Q: A phenylalanine on a strand, with charged residues around it, marks this site on a KTSC domain-containing protein from Sphingomonadales.

The target is: MRAAKLNSSAIARILYDDEARTLSIWFHGSGRYVYFDVPREVFDSLRDAPSAGLYFRDKVKGRYRCISDPDRKRFRPADAA

The starting minibinder is: SALEGLSPAEKMRVIDRNGKALILMIARGEISEKEALSFLKKNFKEYDISFSELRERFMALYKDYQQ

How do they meet?

A: The binder's first helix sets Asn18, Ala21 and Leu22 against that residue, target Phe36. Its second helix lies against target Arg65, and Glu30, in the connecting loop, pairs with target Arg32. All structures and binding effects here come from computation, not measurement.

Q: What do N18E and A21V do to binding in the first round?

A: They strengthen predicted binding, and the variant becomes the current lead. Binder position 18 trades a hydrogen bond to target Asp37 for a salt bridge with Arg65. Binder Val21 still touches target Phe36 but leaves Ala20. Neither mutation can be credited alone.

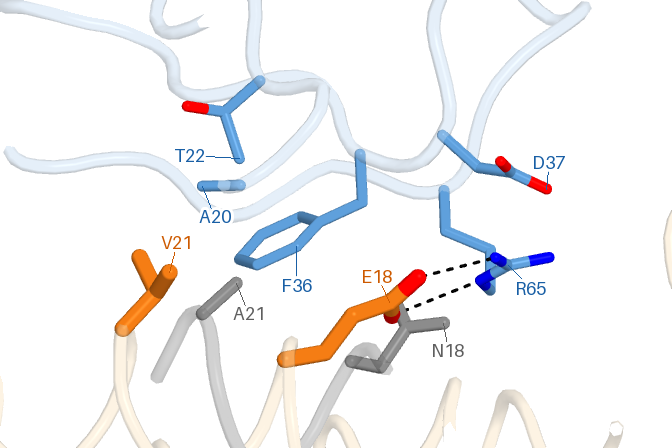
N18E and A21V near target Phe36 and Arg65, with old side chains gray, new ones orange and target residues blue. The close-ups each come from a single predicted structure, whose polar contacts are dashed; the description keeps to bonds found in a majority of the models.

Q: My colleague thinks E30L binds more poorly than the current lead. Is that true?

A: Yes, far more poorly, by prediction. Binder Glu30 forms salt bridges with target Arg32 and Arg72, which leucine cannot do. That may be the cause, but the variant has no reliable placement to inspect.

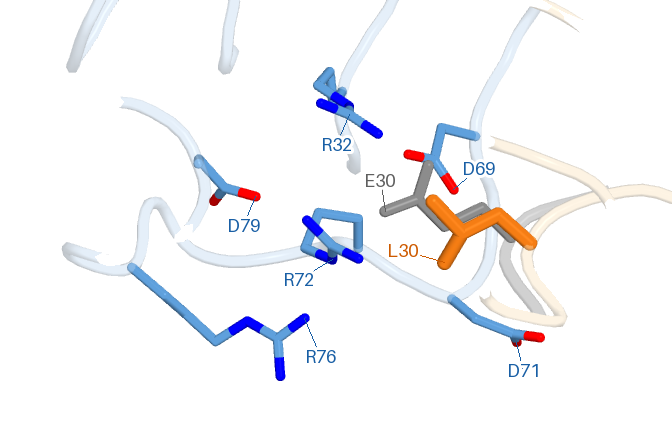
E30L near target Arg32 and Arg72.

Q: Do R28N and E30K make a better binder?

A: No, a much worse one is predicted, again with no dependable pose. Binder Arg28 no longer puts a positive charge near target Arg32, but Lys30 would bring one toward the same arginine, plausibly turning attraction into repulsion.

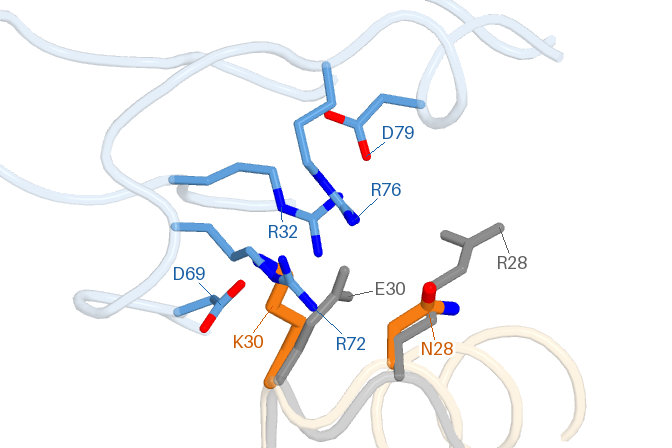
R28N and E30K laid onto the earlier pose, near target Arg32 and Arg72.

Q: What does F44Y do?

A: It strengthens modelled binding and is kept. Either ring, on the binder's second helix, rests against target Arg65, and the hydroxyl shows no new bond. Binder Arg17 gains contact with target Arg21, but the contacts don't clearly explain the improvement.

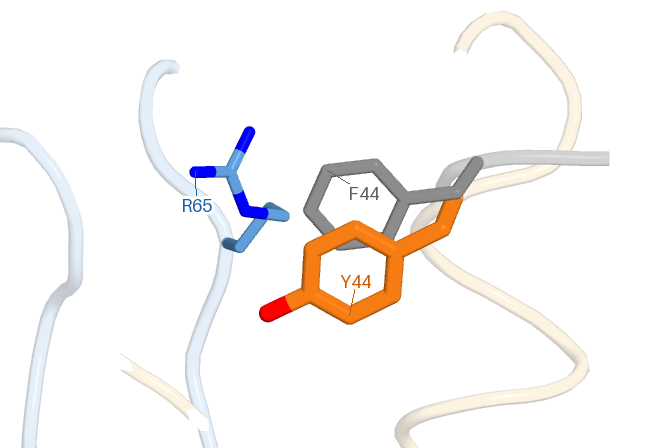
F44Y beside target Arg65.

Q: Is my colleague right that E30D with E46D weakens binding?

A: No, predicted binding is comparable, so the current lead stays. The shorter binder Asp30 still pairs with target Arg32, and neither acid at binder position 46 makes a lasting contact.

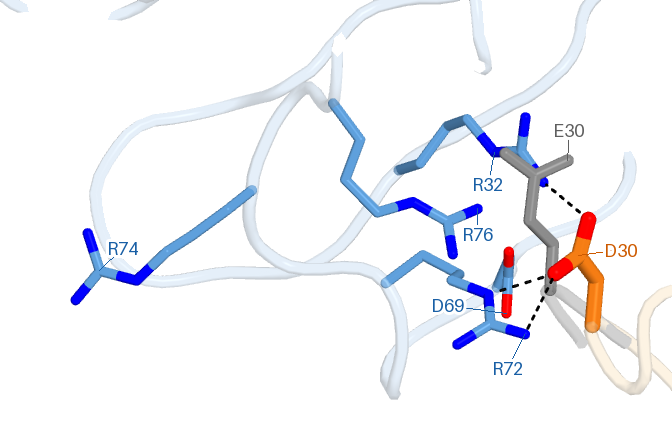
E30D near target Arg32 and Arg72.

Q: Does M25Y improve the binder?

A: No, it is predicted to be far worse. Binder Met25, on the first helix, lies against target Val34 and Ile67. Tyrosine keeps Val34 and hydrogen-bonds to target Thr22 but loses Ile67. A flexible chain may fit this nonpolar patch better than a rigid ring.

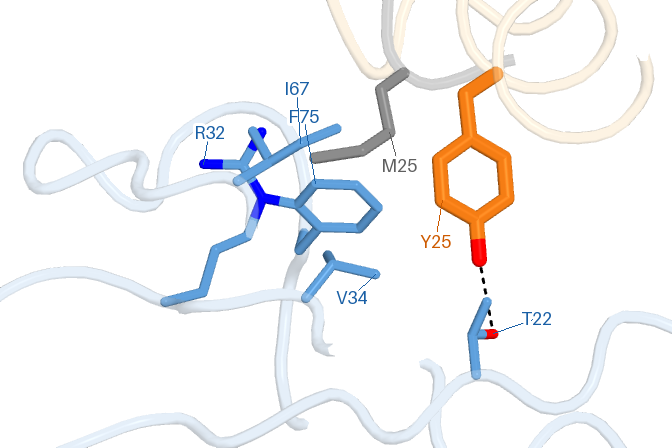
M25Y among target Thr22, Val34 and Ile67.

Q: What happens with E18W and N43W?

A: Computed binding weakens sharply, and the binder's placement becomes uncertain. Both original residues touch target Arg65, binder Glu18 through a salt bridge. Lost charge, added bulk or both could be responsible.

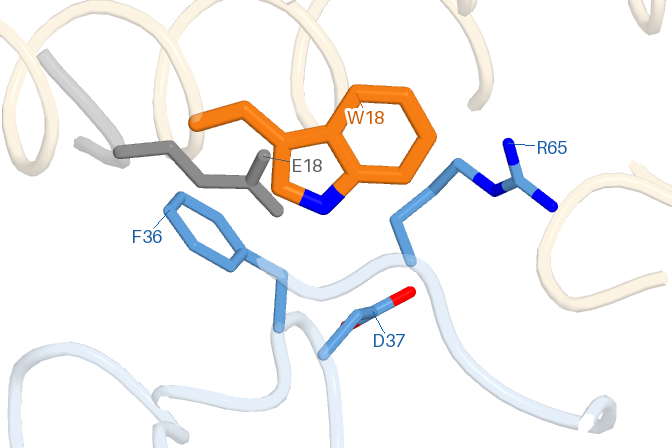
E18W near target Phe36, Asp37 and Arg65.

Q: My colleague expects V21A to bind more poorly. Does it?

A: No, it is predicted to bind more strongly, and becomes the current lead. Alanine keeps target Phe36 and exchanges Thr22 for Ala20, while binder Ala2 and Leu3 gain contacts along target Arg63 to Arg65. The smaller residue may let the helix seat better. This also hints that N18E drove the first round's gain.

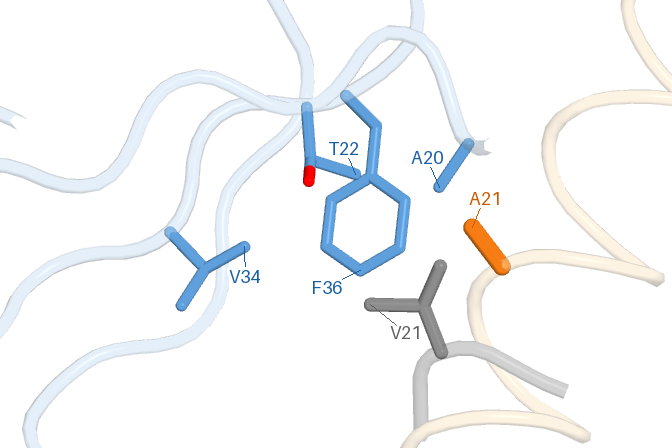
V21A among target Ala20, Thr22 and Phe36.

Q: Do E18Q and K42R make it better?

A: No, far worse in the prediction. Binder Gln18 offers target Arg65 a hydrogen bond in place of a salt bridge. Binder position 42 only grazes the target either way, so the lost charge is the likelier cause, though it isn't isolated.

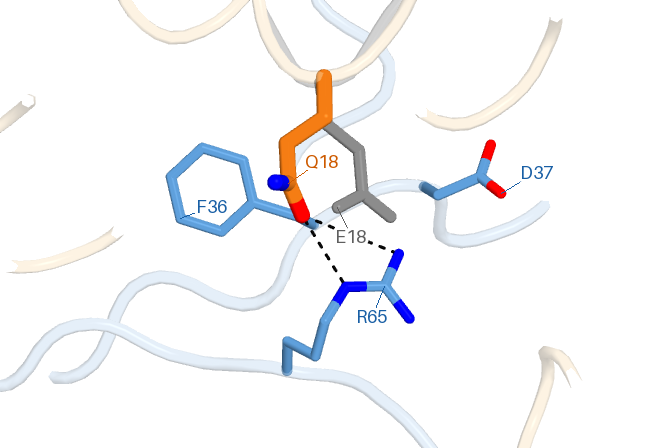
E18Q near target Phe36, Asp37 and Arg65.

Q: What does R28H do to binding?

A: Nothing notable is predicted, and the current lead stays. Binder Arg28's salt bridge with target Asp17 gives way to hydrogen bonds with Asp17 and Glu19 in a shifted pose, which may compensate.

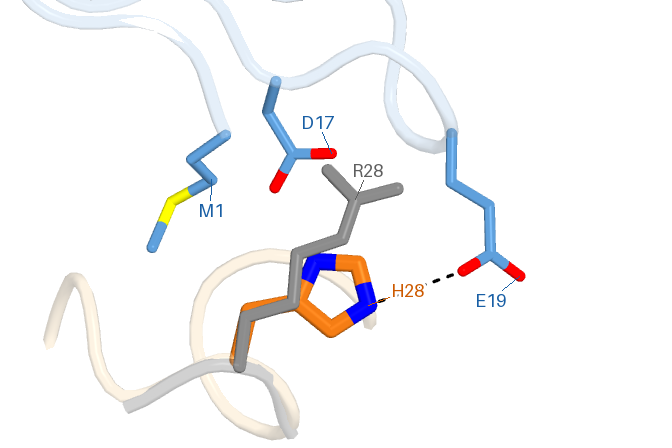
R28H near target Met1, Asp17 and Glu19, with the old binder laid onto the new pose.

Q: Is R28W with E30W a poorer binder, as my colleague suspects?

A: Yes, it is expected to be much poorer. The salt bridges to target Asp17 and Arg32 vanish and the binder moves. Its Trp28 finds no stable partner, while Trp30 leans on target Arg32 and Pro77, apparently a poor substitute for charge pairing.

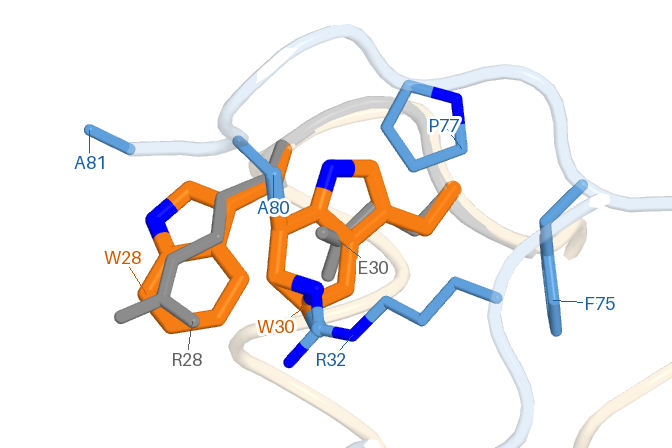
R28W and E30W near target Arg32 and Pro77, with the old binder laid onto the new pose.

Q: Does A21L make a better binder?

A: No, a far worse one, as modelled. Leucine touches target Ala20 and Phe36 just as alanine does, but binder Ala2 and Val14 lose contacts. Its bulk probably changes how the helix sits, consistent with alanine also beating valine.

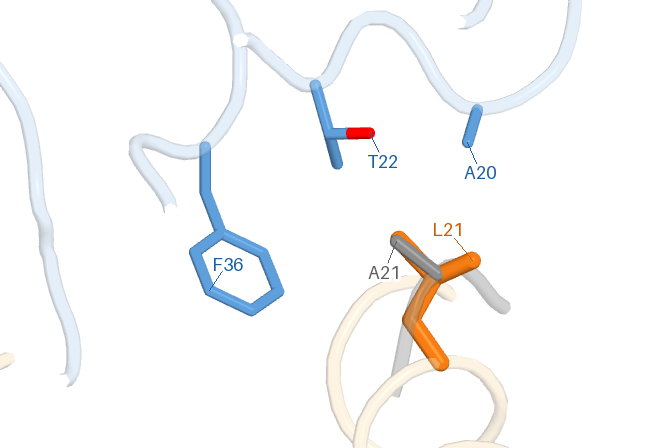
A21L among target Ala20, Thr22 and Phe36.

Q: What does E30L do on the current lead?

A: It greatly weakens predicted binding. In a shifted pose, leucine meets target Met1, Leu15 and Asp79, with backbone hydrogen bonds to Arg32 and Arg72. These seemingly cannot replace the salt bridge to Arg32.

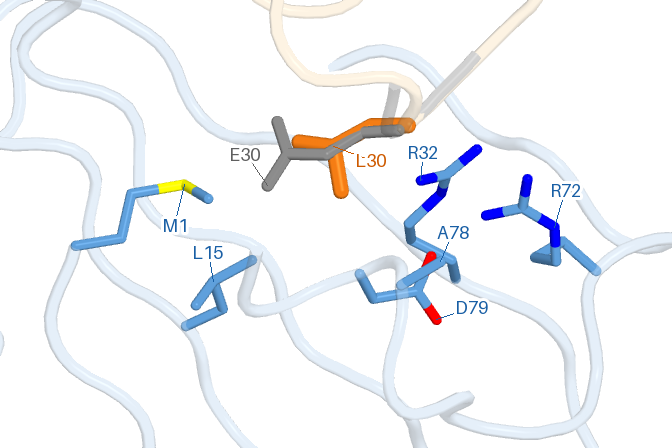
E30L near target Met1, Leu15 and Arg32, with the old binder laid onto the new pose.

Q: My colleague thinks E30Q binds more poorly than the current lead. Do you agree?

A: Yes, the computed loss is large. Glutamine is nearly glutamate's shape, yet the pose moves and a backbone hydrogen bond replaces the salt bridge to target Arg32. That points to the charge itself.

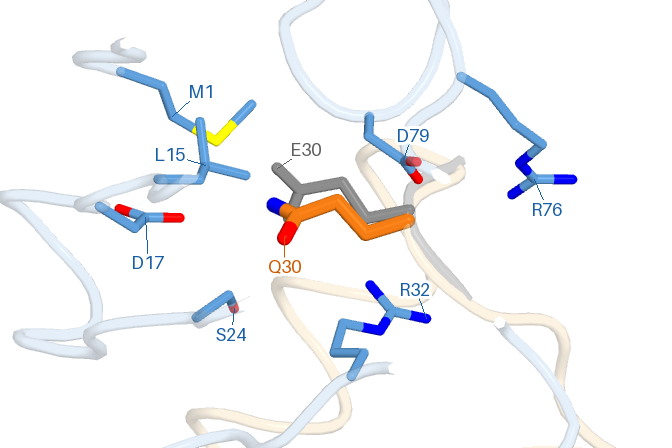
E30Q near target Met1, Leu15 and Arg32, with the old binder laid onto the new pose.

Q: Do L3N and E18A improve things?

A: No, the prediction is far worse. Binder Asn3 loses leucine's contact with target Arg65, while Ala18 gives up the salt bridge to it and only brushes target Phe36. Either loss could matter.

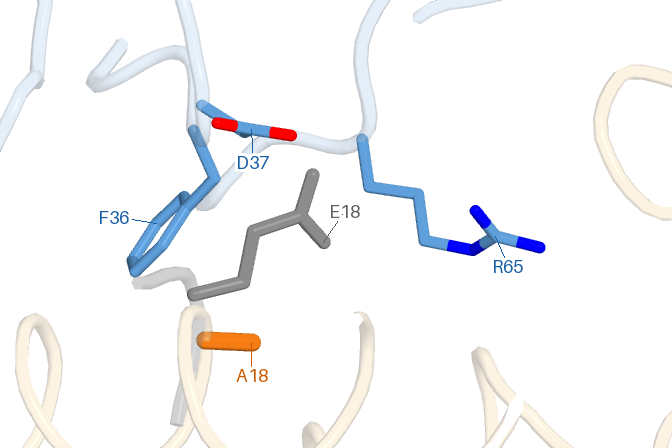
E18A near target Phe36, Asp37 and Arg65.

Q: What do E30S and Y47E do?

A: They weaken modelled binding greatly, and the pose changes. Binder Ser30 has only a backbone hydrogen bond to target Arg32, and position 47 loses a marginal contact with target Arg65. The missing acid at 30 fits earlier rounds, though Glu47 may contribute.

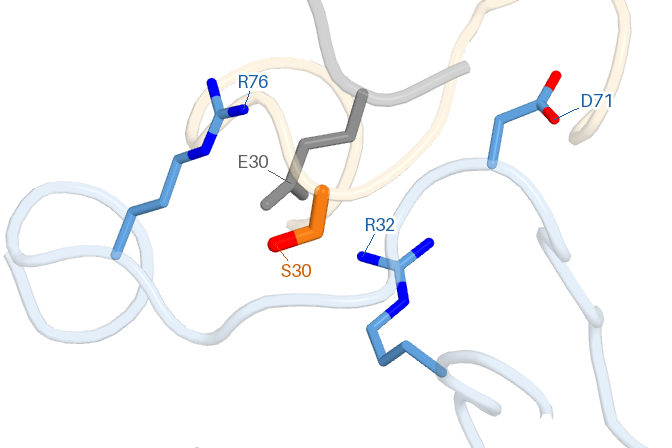
E30S near target Arg32, Asp71 and Arg76.

Q: Would A2Y with E46D bind more poorly, as my colleague believes?

A: Yes, far more poorly by prediction. Binder Ala2 nestles against target Arg63 and Tyr64, and binder Glu46 now forms a salt bridge with target Arg65. Neither replacement holds a steady contact, so both may cost something.

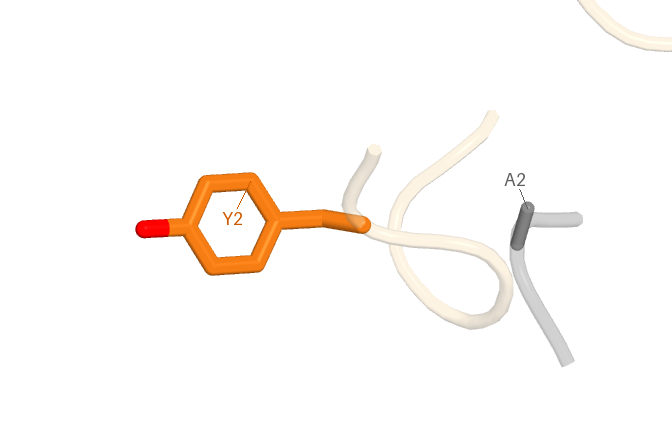
A2Y with the old binder laid onto the new pose, and no target residue close enough to draw.

Q: Does A2Q alone make a better binder?

A: No, a much worse one is predicted. Glutamine keeps target Tyr64 but loses the backbone-to-backbone hydrogen bond with Arg63, and binder Leu3 leaves target Arg65. A small side chain may let the backbones approach.

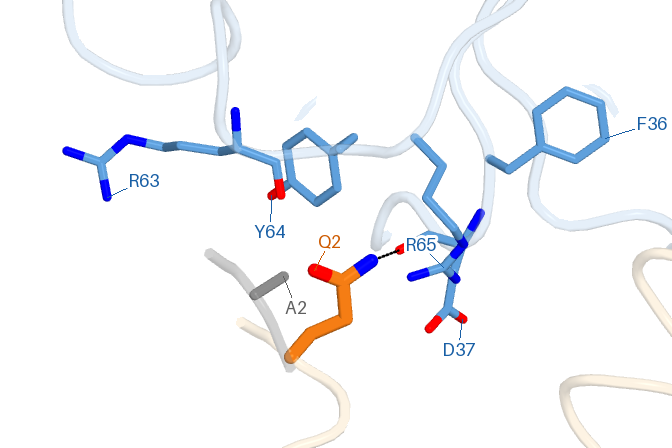
A2Q near target Arg63, Tyr64 and Arg65.

Q: Which design is best overall?

A: The one carrying N18E and F44Y, with Ala21 restored, which is predicted to bind far better than the start through a confidently modelled interface.

Its sequence is: SALEGLSPAEKMRVIDREGKALILMIARGEISEKEALSFLKKNYKEYDISFSELRERFMALYKDYQQ

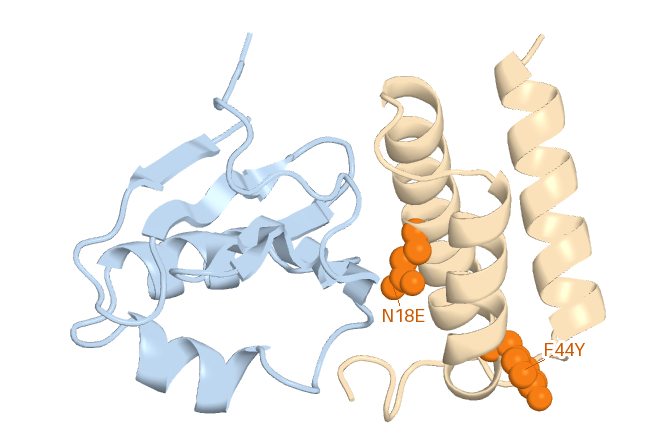
The final complex, with the target pale blue, the binder pale orange and side chains differing from the start as orange spheres.

Q: What does this target want from a binder?

A: The predictions favor a nonpolar core of binder Ala21, Leu22, Met25 and Phe39 over target Phe36, flanked by two acids: binder Glu18 for target Arg65, and binder Glu30, or aspartate, for target Arg32. They prefer alanine at binder positions 2 and 21 and, for unclear reasons, tyrosine at 44. Arginine or histidine at 28 can engage target Asp17.

They disfavor neutral or positive residues at binder position 30, larger side chains at 2 or 21, and tyrosine at 25. Removing the acid at 18 also looks costly, although that evidence comes only from paired mutations.